# An antibody Fv against a Listeriaceae helix-turn-helix protein

The target was a helix-turn-helix domain-containing protein from Listeriaceae.

Target sequence: MDNNLSKEKQLELLDQYFVSTIEALDLLQISKQSFYSLVNREKINRVKKGGAVLYFRDEILERAREQEFLRKKYRPFDY

Starting Fv, numbered sequentially along each chain: VH: QVQLVQSGAEVKKPGASVKVSCKAFGYNFEGYLIHWVRQAPGQGLEWVGWIEPKFGVTNYAQKFQGRVTMTRDTSISTAYMELSRLRSDDTAVYYCARFLLSLNALNIWGQGTMVTVSS VL: DIQMTQSPSSVSASVGDRVTIACRASESVGSSLNWYQQRPGKAPQLLIYAASTLRSGVPSRFSGSGSGTDFTLTINSLQPEDFATYYCQQNKRMPPTFGGGTKLEIK

The predicted pose of the binder on its target:
Amino acid sequence: MDNNLSKEKQLELLDQYFVSTIEALDLLQISKQSFYSLVNREKINRVKKGGAVLYFRDEILERAREQEFLRKKYRPFDY
Amino acid sequence: QVQLVQSGAEVKKPGASVKVSCKAFGYNFEGYLIHWVRQAPGQGLEWVGWIEPKFGVTNYAQKFQGRVTMTRDTSISTAYMELSRLRSDDTAVYYCARFLLSLNALNIWGQGTMVTVSS
Amino acid sequence: DIQMTQSPSSVSASVGDRVTIACRASESVGSSLNWYQQRPGKAPQLLIYAASTLRSGVPSRFSGSGSGTDFTLTINSLQPEDFATYYCQQNKRMPPTFGGGTKLEIK
Repeated sequence: MDNNLSKEKQLELLDQYFVSTIEALDLLQISKQSFYSLVNREKINRVKKGGAVLYFRDEILERAREQEFLRKKYRPFDY
Repeated sequence: QVQLVQSGAEVKKPGASVKVSCKAFGYNFEGYLIHWVRQAPGQGLEWVGWIEPKFGVTNYAQKFQGRVTMTRDTSISTAYMELSRLRSDDTAVYYCARFLLSLNALNIWGQGTMVTVSS
Repeated sequence: DIQMTQSPSSVSASVGDRVTIACRASESVGSSLNWYQQRPGKAPQLLIYAASTLRSGVPSRFSGSGSGTDFTLTINSLQPEDFATYYCQQNKRMPPTFGGGTKLEIK
């Protein structure tokens, strides 16, 4: 009896909870420099697994929502 | 099993708005982006934007900024795309598709919704 | 935006033929290139991702190659179900952009 998760299902679970640096940049729509400034100031938490670095998906998305909200409130016509 | 089912065809006049729905089945709707891609008759594919269903974050192609609004209702696992101030060149099939970050690709597509704009 | 150029725009071929479709990006996209197949009247379907990785269930007669700006999709020994339109897509940089498509027709 084989009850191991398929590789595709494992990738779906990974994507549900974590994002890479490039994925985080795409979701936040900010520069790499700005992103690393947030990470270095501990505004965004890193997750390390050996040499690999990931970020919590919900943390990135919550920040993206907050940035979009603030832009609409203060600069409604920029978007 | 895993699928996206879209609302039916729409016929609209120039200047009107259209709202297309995309209902997800068989997976955790909140866990993945939904992209919208359109295809004019006899033409190629054009990206319209994406929505992240859990937090409602959106990203729109510049061409549609100001005319498109993407929303969702997580209680019924449904994404929506509304396009306003319709023109004849908005006539297209509109697809929703699930984005899988690990593949960096659209791995599940809805069947498409034909929107016809004619006077 | 990164422009994606496909060639040829159409090709006529017979069952059993080998066909190669080219896709060129206006700037490097690394390996962030996908291929979609769209059969007449149907939605597109993911065929290949990461330039060369076949999606589960895709026949081994399909292959993708390339990196940077130049990519190819090859179909060995065409089957009747392979007559469709093929699109490349980059997702290295927002916005995602598609090639113009290559229509593969039966000769």

All structures and binding outcomes described here were computed, and none was measured.

## CDR-H2 and the middle of CDR-H3

Trial 1 made VH N59->D in CDR-H2, where the asparagine only grazed target D26 and Q29. The mutation was predicted to impair binding and was dropped. The variant could not be placed reliably on the target, but one plausible cause was the added negative charge near target D26.

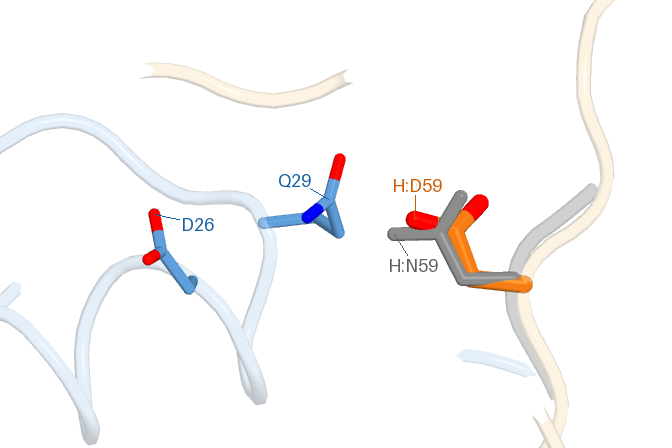
VH N59->D near target D26 and Q29, with the old side chain in gray, the new one in orange and target residues in blue. In every panel, a dashed line is a polar contact in that particular model; the text counts only contacts that most of the models share.

Trial 2 tested VH F55->L in the same loop, replacing a ring that lay against target D58, L61, E62 and R65. The variant was predicted to bind far worse, so phenylalanine stayed. No dependable structure emerged, but leucine probably could not cover this stretch of helix as a broad, flat ring did.

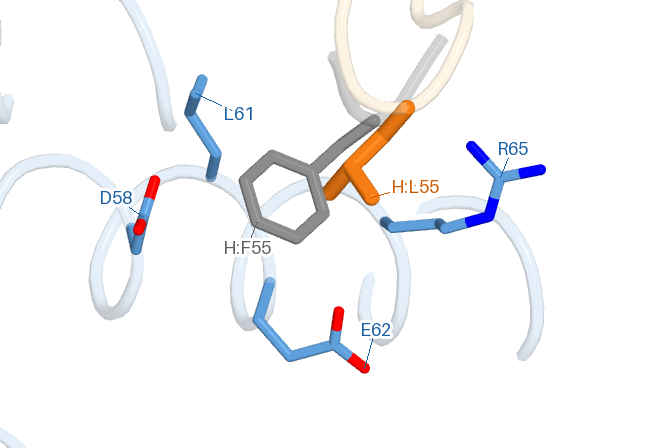
VH F55->L with target D58, L61, E62 and R65.

Trial 3 introduced VH L101->M in CDR-H3. The leucine touched target D15 and E23, and its backbone hydrogen-bonded to D15. The calculation favored the mutation, which was carried forward. Methionine rested against target E23 and L27, suggesting that its longer, unbranched side chain reached a hydrophobic surface that leucine had missed.

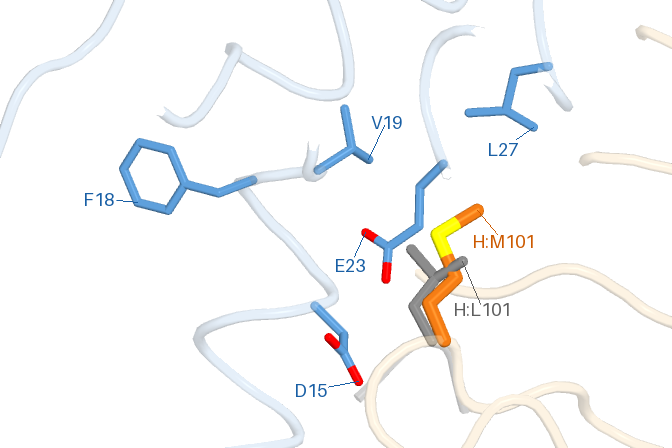
VH L101->M with target D15, F18, V19, E23 and L27.

Trial 4 made VH E52->D in CDR-H2, where glutamate formed a salt bridge with target R57 and leaned on L61. This was predicted to strengthen binding and became part of the best design so far. Aspartate kept both interactions, so the contacts did not explain the gain. A shorter side chain may have given up less freedom in forming the same salt bridge.

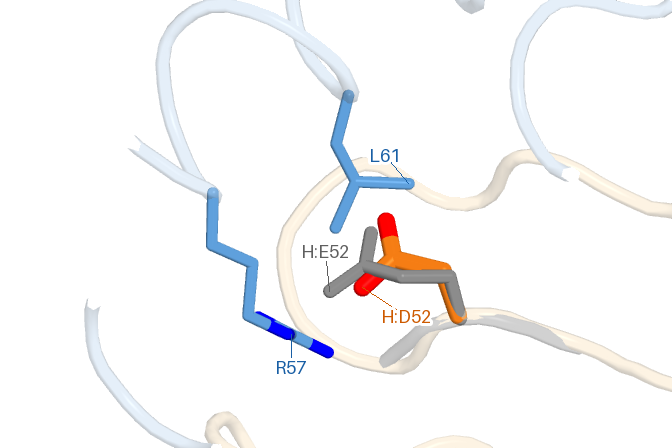
VH E52->D with target R57 and L61.

## Around target E12, D15 and Q29

Trial 5 tested VH S102->T in CDR-H3. The serine touched target L11 and hydrogen-bonded to D15 through both backbone and side chain. The variant was predicted to bind worse and was set aside. Threonine contacted target L11, L14 and D15 and bonded to the L11 backbone, but the hydrogen bonds to D15 disappeared, as did a contact between VH M101 and target V19. The extra methyl group probably shifted the loop.

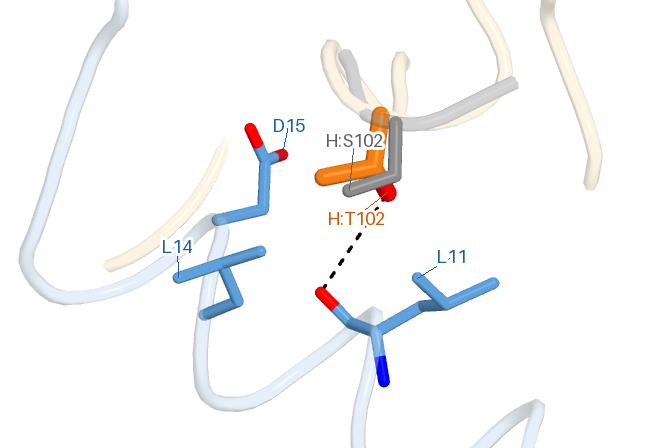
VH S102->T with target L11, L14 and D15.

Trial 6 made VH Y32->M in CDR-H1, where tyrosine lay against target E12 and Q16 and hydrogen-bonded to the E12 backbone. Predicted binding was about the same, and the mutation was not kept. Methionine retained only the packing against target E12, which suggested that the tyrosine's hydrogen bond brought little net benefit.

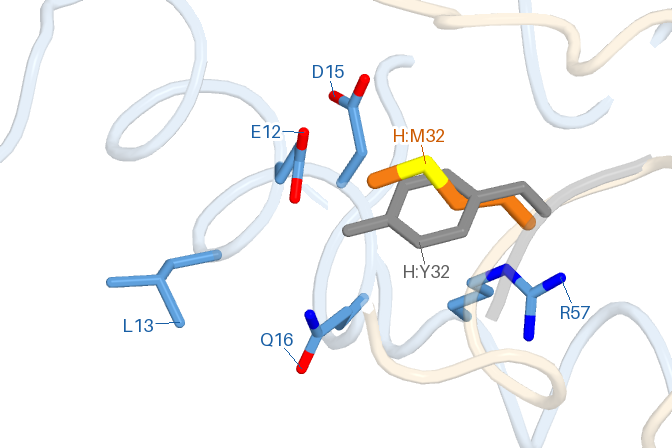
VH Y32->M with target E12, L13, D15, Q16 and R57.

Trial 7 introduced VH N59->Q, at an asparagine that just brushed target Q29 in the best design so far. The calculation showed no real preference, so asparagine remained. Glutamine reached target Q29, packing against it and forming a hydrogen bond. That bond may only have repaid the cost of displacing water and ordering a longer side chain.

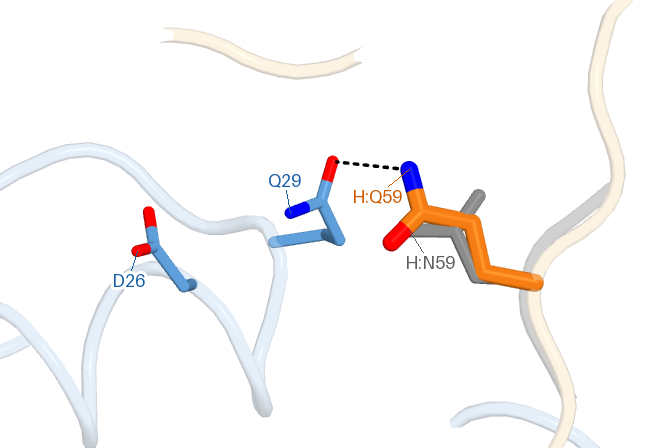
VH N59->Q with target D26 and Q29.

Trial 8 tested VH S102->G, removing the side chain that touched target L11 and bonded to D15. The mutation was predicted to weaken binding and was discarded. Glycine kept only the backbone bond to target D15, and VH N28 lost contact with target Q16. New packing of VH Y32, R98 and L103 against target D15, E12 and L11, respectively, did not compensate. The missing hydroxyl and a looser backbone were likely causes.

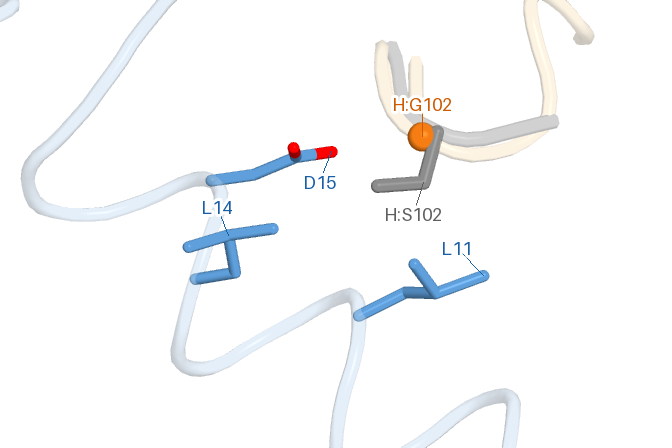
VH S102->G with target L11, L14 and D15.

Trial 9 made VH Y32->F, deleting the hydroxyl from the tyrosine that contacted target E12 and Q16 and bonded to the E12 backbone. This was predicted to improve binding and was retained. The ring still touched both residues, although the hydrogen bond was gone and VH N28 no longer packed against target Q16. Taken with the methionine result, this suggested that the ring was useful, while the hydroxyl cost more to bury than it returned.

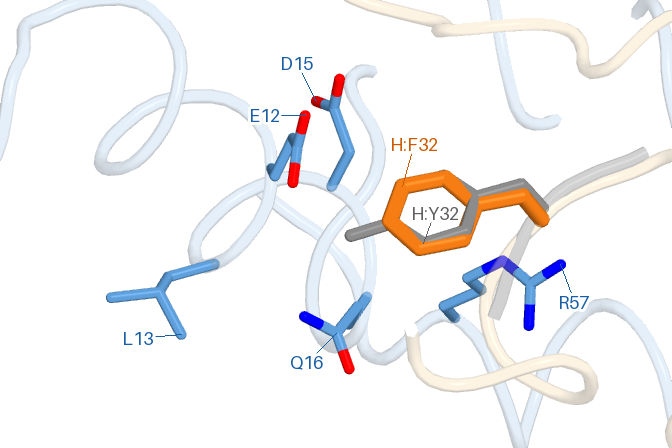
VH Y32->F with target E12, L13, D15, Q16 and R57.

## CDR-H3 along the target's N-terminal helix

Trial 10 introduced VH L103->F, where leucine made only glancing contact with target L11. Predicted binding was essentially unchanged, and leucine stayed. Phenylalanine settled against target E8 and L11, so added contact alone was not enough, perhaps because part of the covered surface was charged.

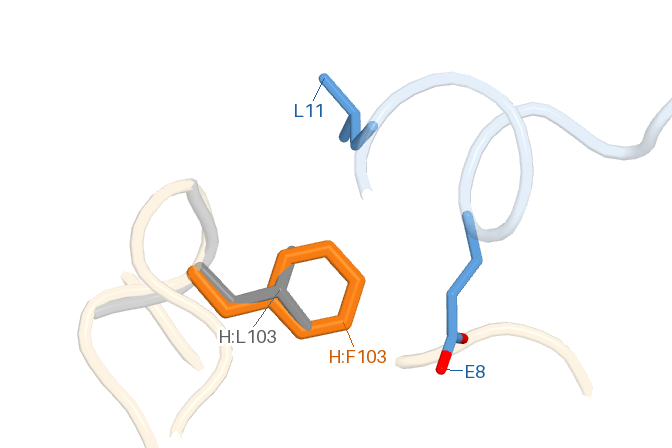
VH L103->F with target E8 and L11.

Trial 11 repeated VH S102->G, now with VH F32 present. Serine still touched target L11 and bonded to D15 through backbone and side chain. The calculation again disfavored glycine, and serine was kept. The backbone bond survived and VH L103 gained packing against target L11. Both glycine and threonine had lost the side-chain bond to target D15, making it a likely reason for the preference for serine.

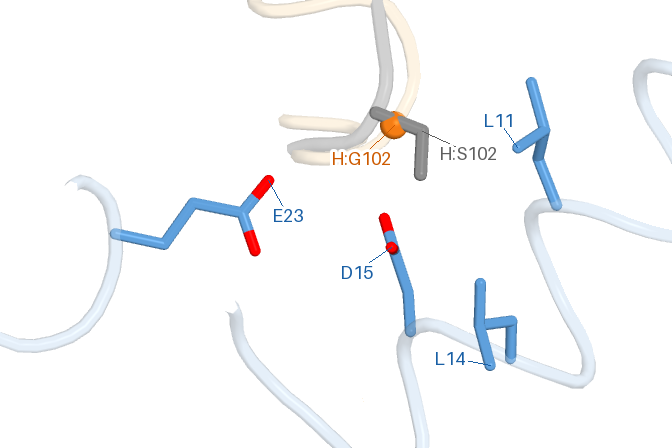
VH S102->G with target L11, L14, D15 and E23.

Trial 12 tested VH R98->G at the base of CDR-H3, where arginine formed a salt bridge with target E12. The mutation was predicted to weaken binding greatly and was rejected. Glycine made no lasting contact with the target, and VH L100 came away from target D15. Target E8 also lost its hydrogen bond with VH N107 and its salt bridge with VL R55. The arginine probably both complemented this acidic helix and held the loop in shape.

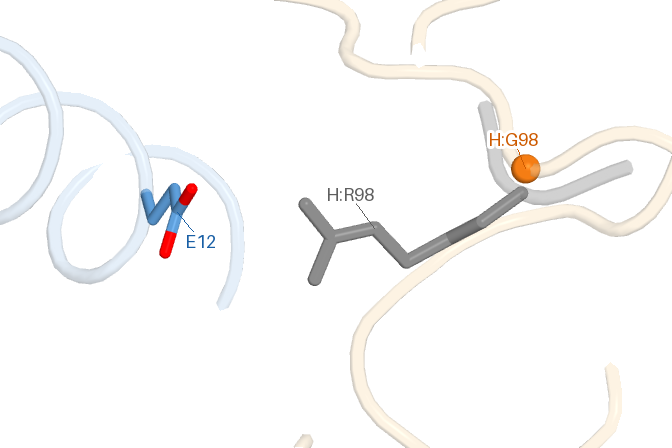
VH R98->G with target E12.

## CDR-L3 and CDR-H1

Trial 13 made VL M94->K in CDR-L3, where methionine scarcely reached target Q29. The variant was predicted to bind better and became the best design so far. Lysine touched target Q29 just as lightly, leaving the gain unexplained by direct contacts. Longer-range attraction to the target's acidic residues was one possibility.

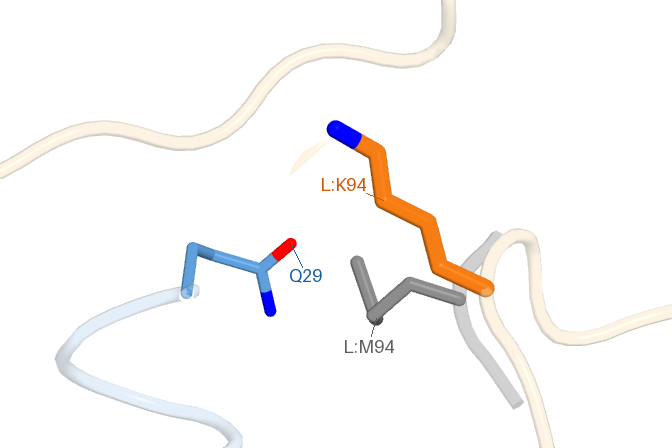
VL M94->K with target Q29.

Trial 14 introduced VH L33->G in CDR-H1, where leucine sat against target L27. This was predicted to impair binding, so leucine remained. Glycine had no stable target contact, VH M101 lost target L27 while gaining packing against D15, and VH T58 lost its backbone bond to target E68. Removing the leucine probably disrupted a hydrophobic cluster around target L27.

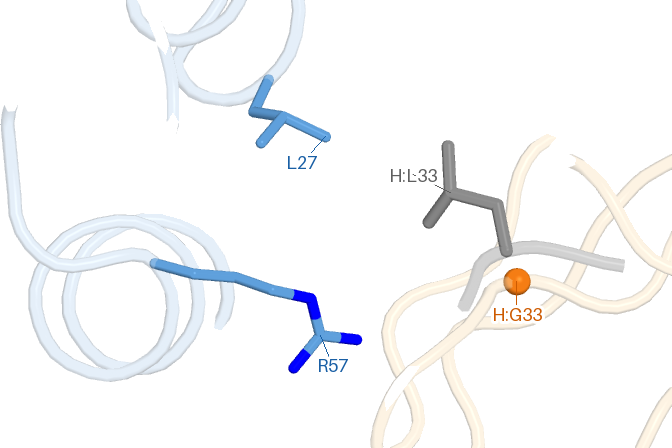
VH L33->G with target L27 and R57.

Trial 15 tested VH G31->D, at a glycine whose backbone hydrogen-bonded to target R57. The mutation was disfavored by the calculation and was not adopted. Aspartate preserved that bond and both touched and hydrogen-bonded to target Q16, but VH N28 lost its own bond to Q16. The variant seemed to trade one hydrogen bond for another while bringing negative charge toward an acidic surface.

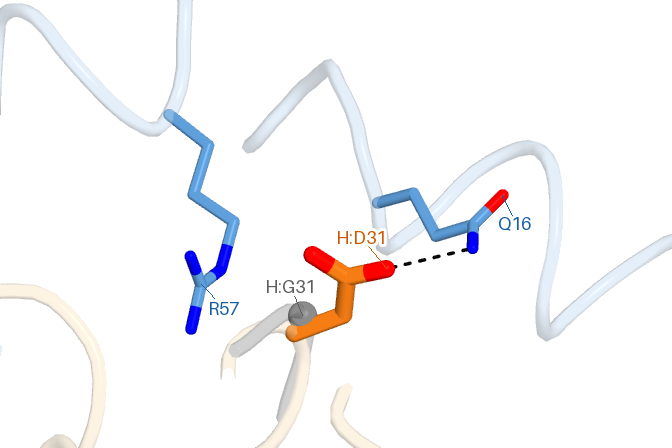
VH G31->D with target Q16 and R57.

## The whole interface

The best design overall combined VH Y32->F/E52->D/L101->M with VL M94->K. It was predicted to bind far better than the starting Fv, and its interface was modelled with confidence.

Its sequence: VH: QVQLVQSGAEVKKPGASVKVSCKAFGYNFEGFLIHWVRQAPGQGLEWVGWIDPKFGVTNYAQKFQGRVTMTRDTSISTAYMELSRLRSDDTAVYYCARFLMSLNALNIWGQGTMVTVSS VL: DIQMTQSPSSVSASVGDRVTIACRASESVGSSLNWYQQRPGKAPQLLIYAASTLRSGVPSRFSGSGSGTDFTLTINSLQPEDFATYYCQQNKRKPPTFGGGTKLEIK

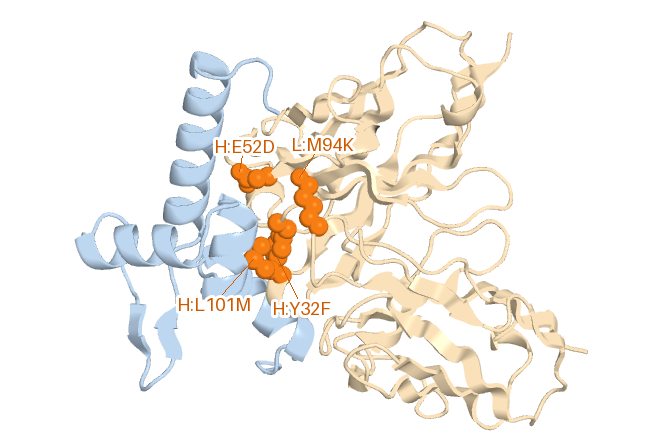
The whole final complex, with the target in pale blue, the binder in pale orange and side chains that differ from the start as orange spheres.

Along the target's acidic N-terminal helix, the predictions favored arginine at VH 98 to pair with target E12, serine at VH 102 to bond with target D15, and an aromatic ring without a hydroxyl at VH 32. Around target L27, they favored hydrophobic side chains, with leucine at VH 33 and methionine at VH 101 joining the untested VH W50. On the helix bearing target R57 to R65, they favored a short acidic side chain at VH 52 and, strongly, phenylalanine over leucine at VH 55. At the rim, they preferred lysine to methionine at VL 94.

The predictions disfavored aspartate at VH 31 or 59, threonine at VH 102, and glycine at VH 33, 98 or 102. Larger side chains at VH 59 and 103 added contacts without improving predicted binding.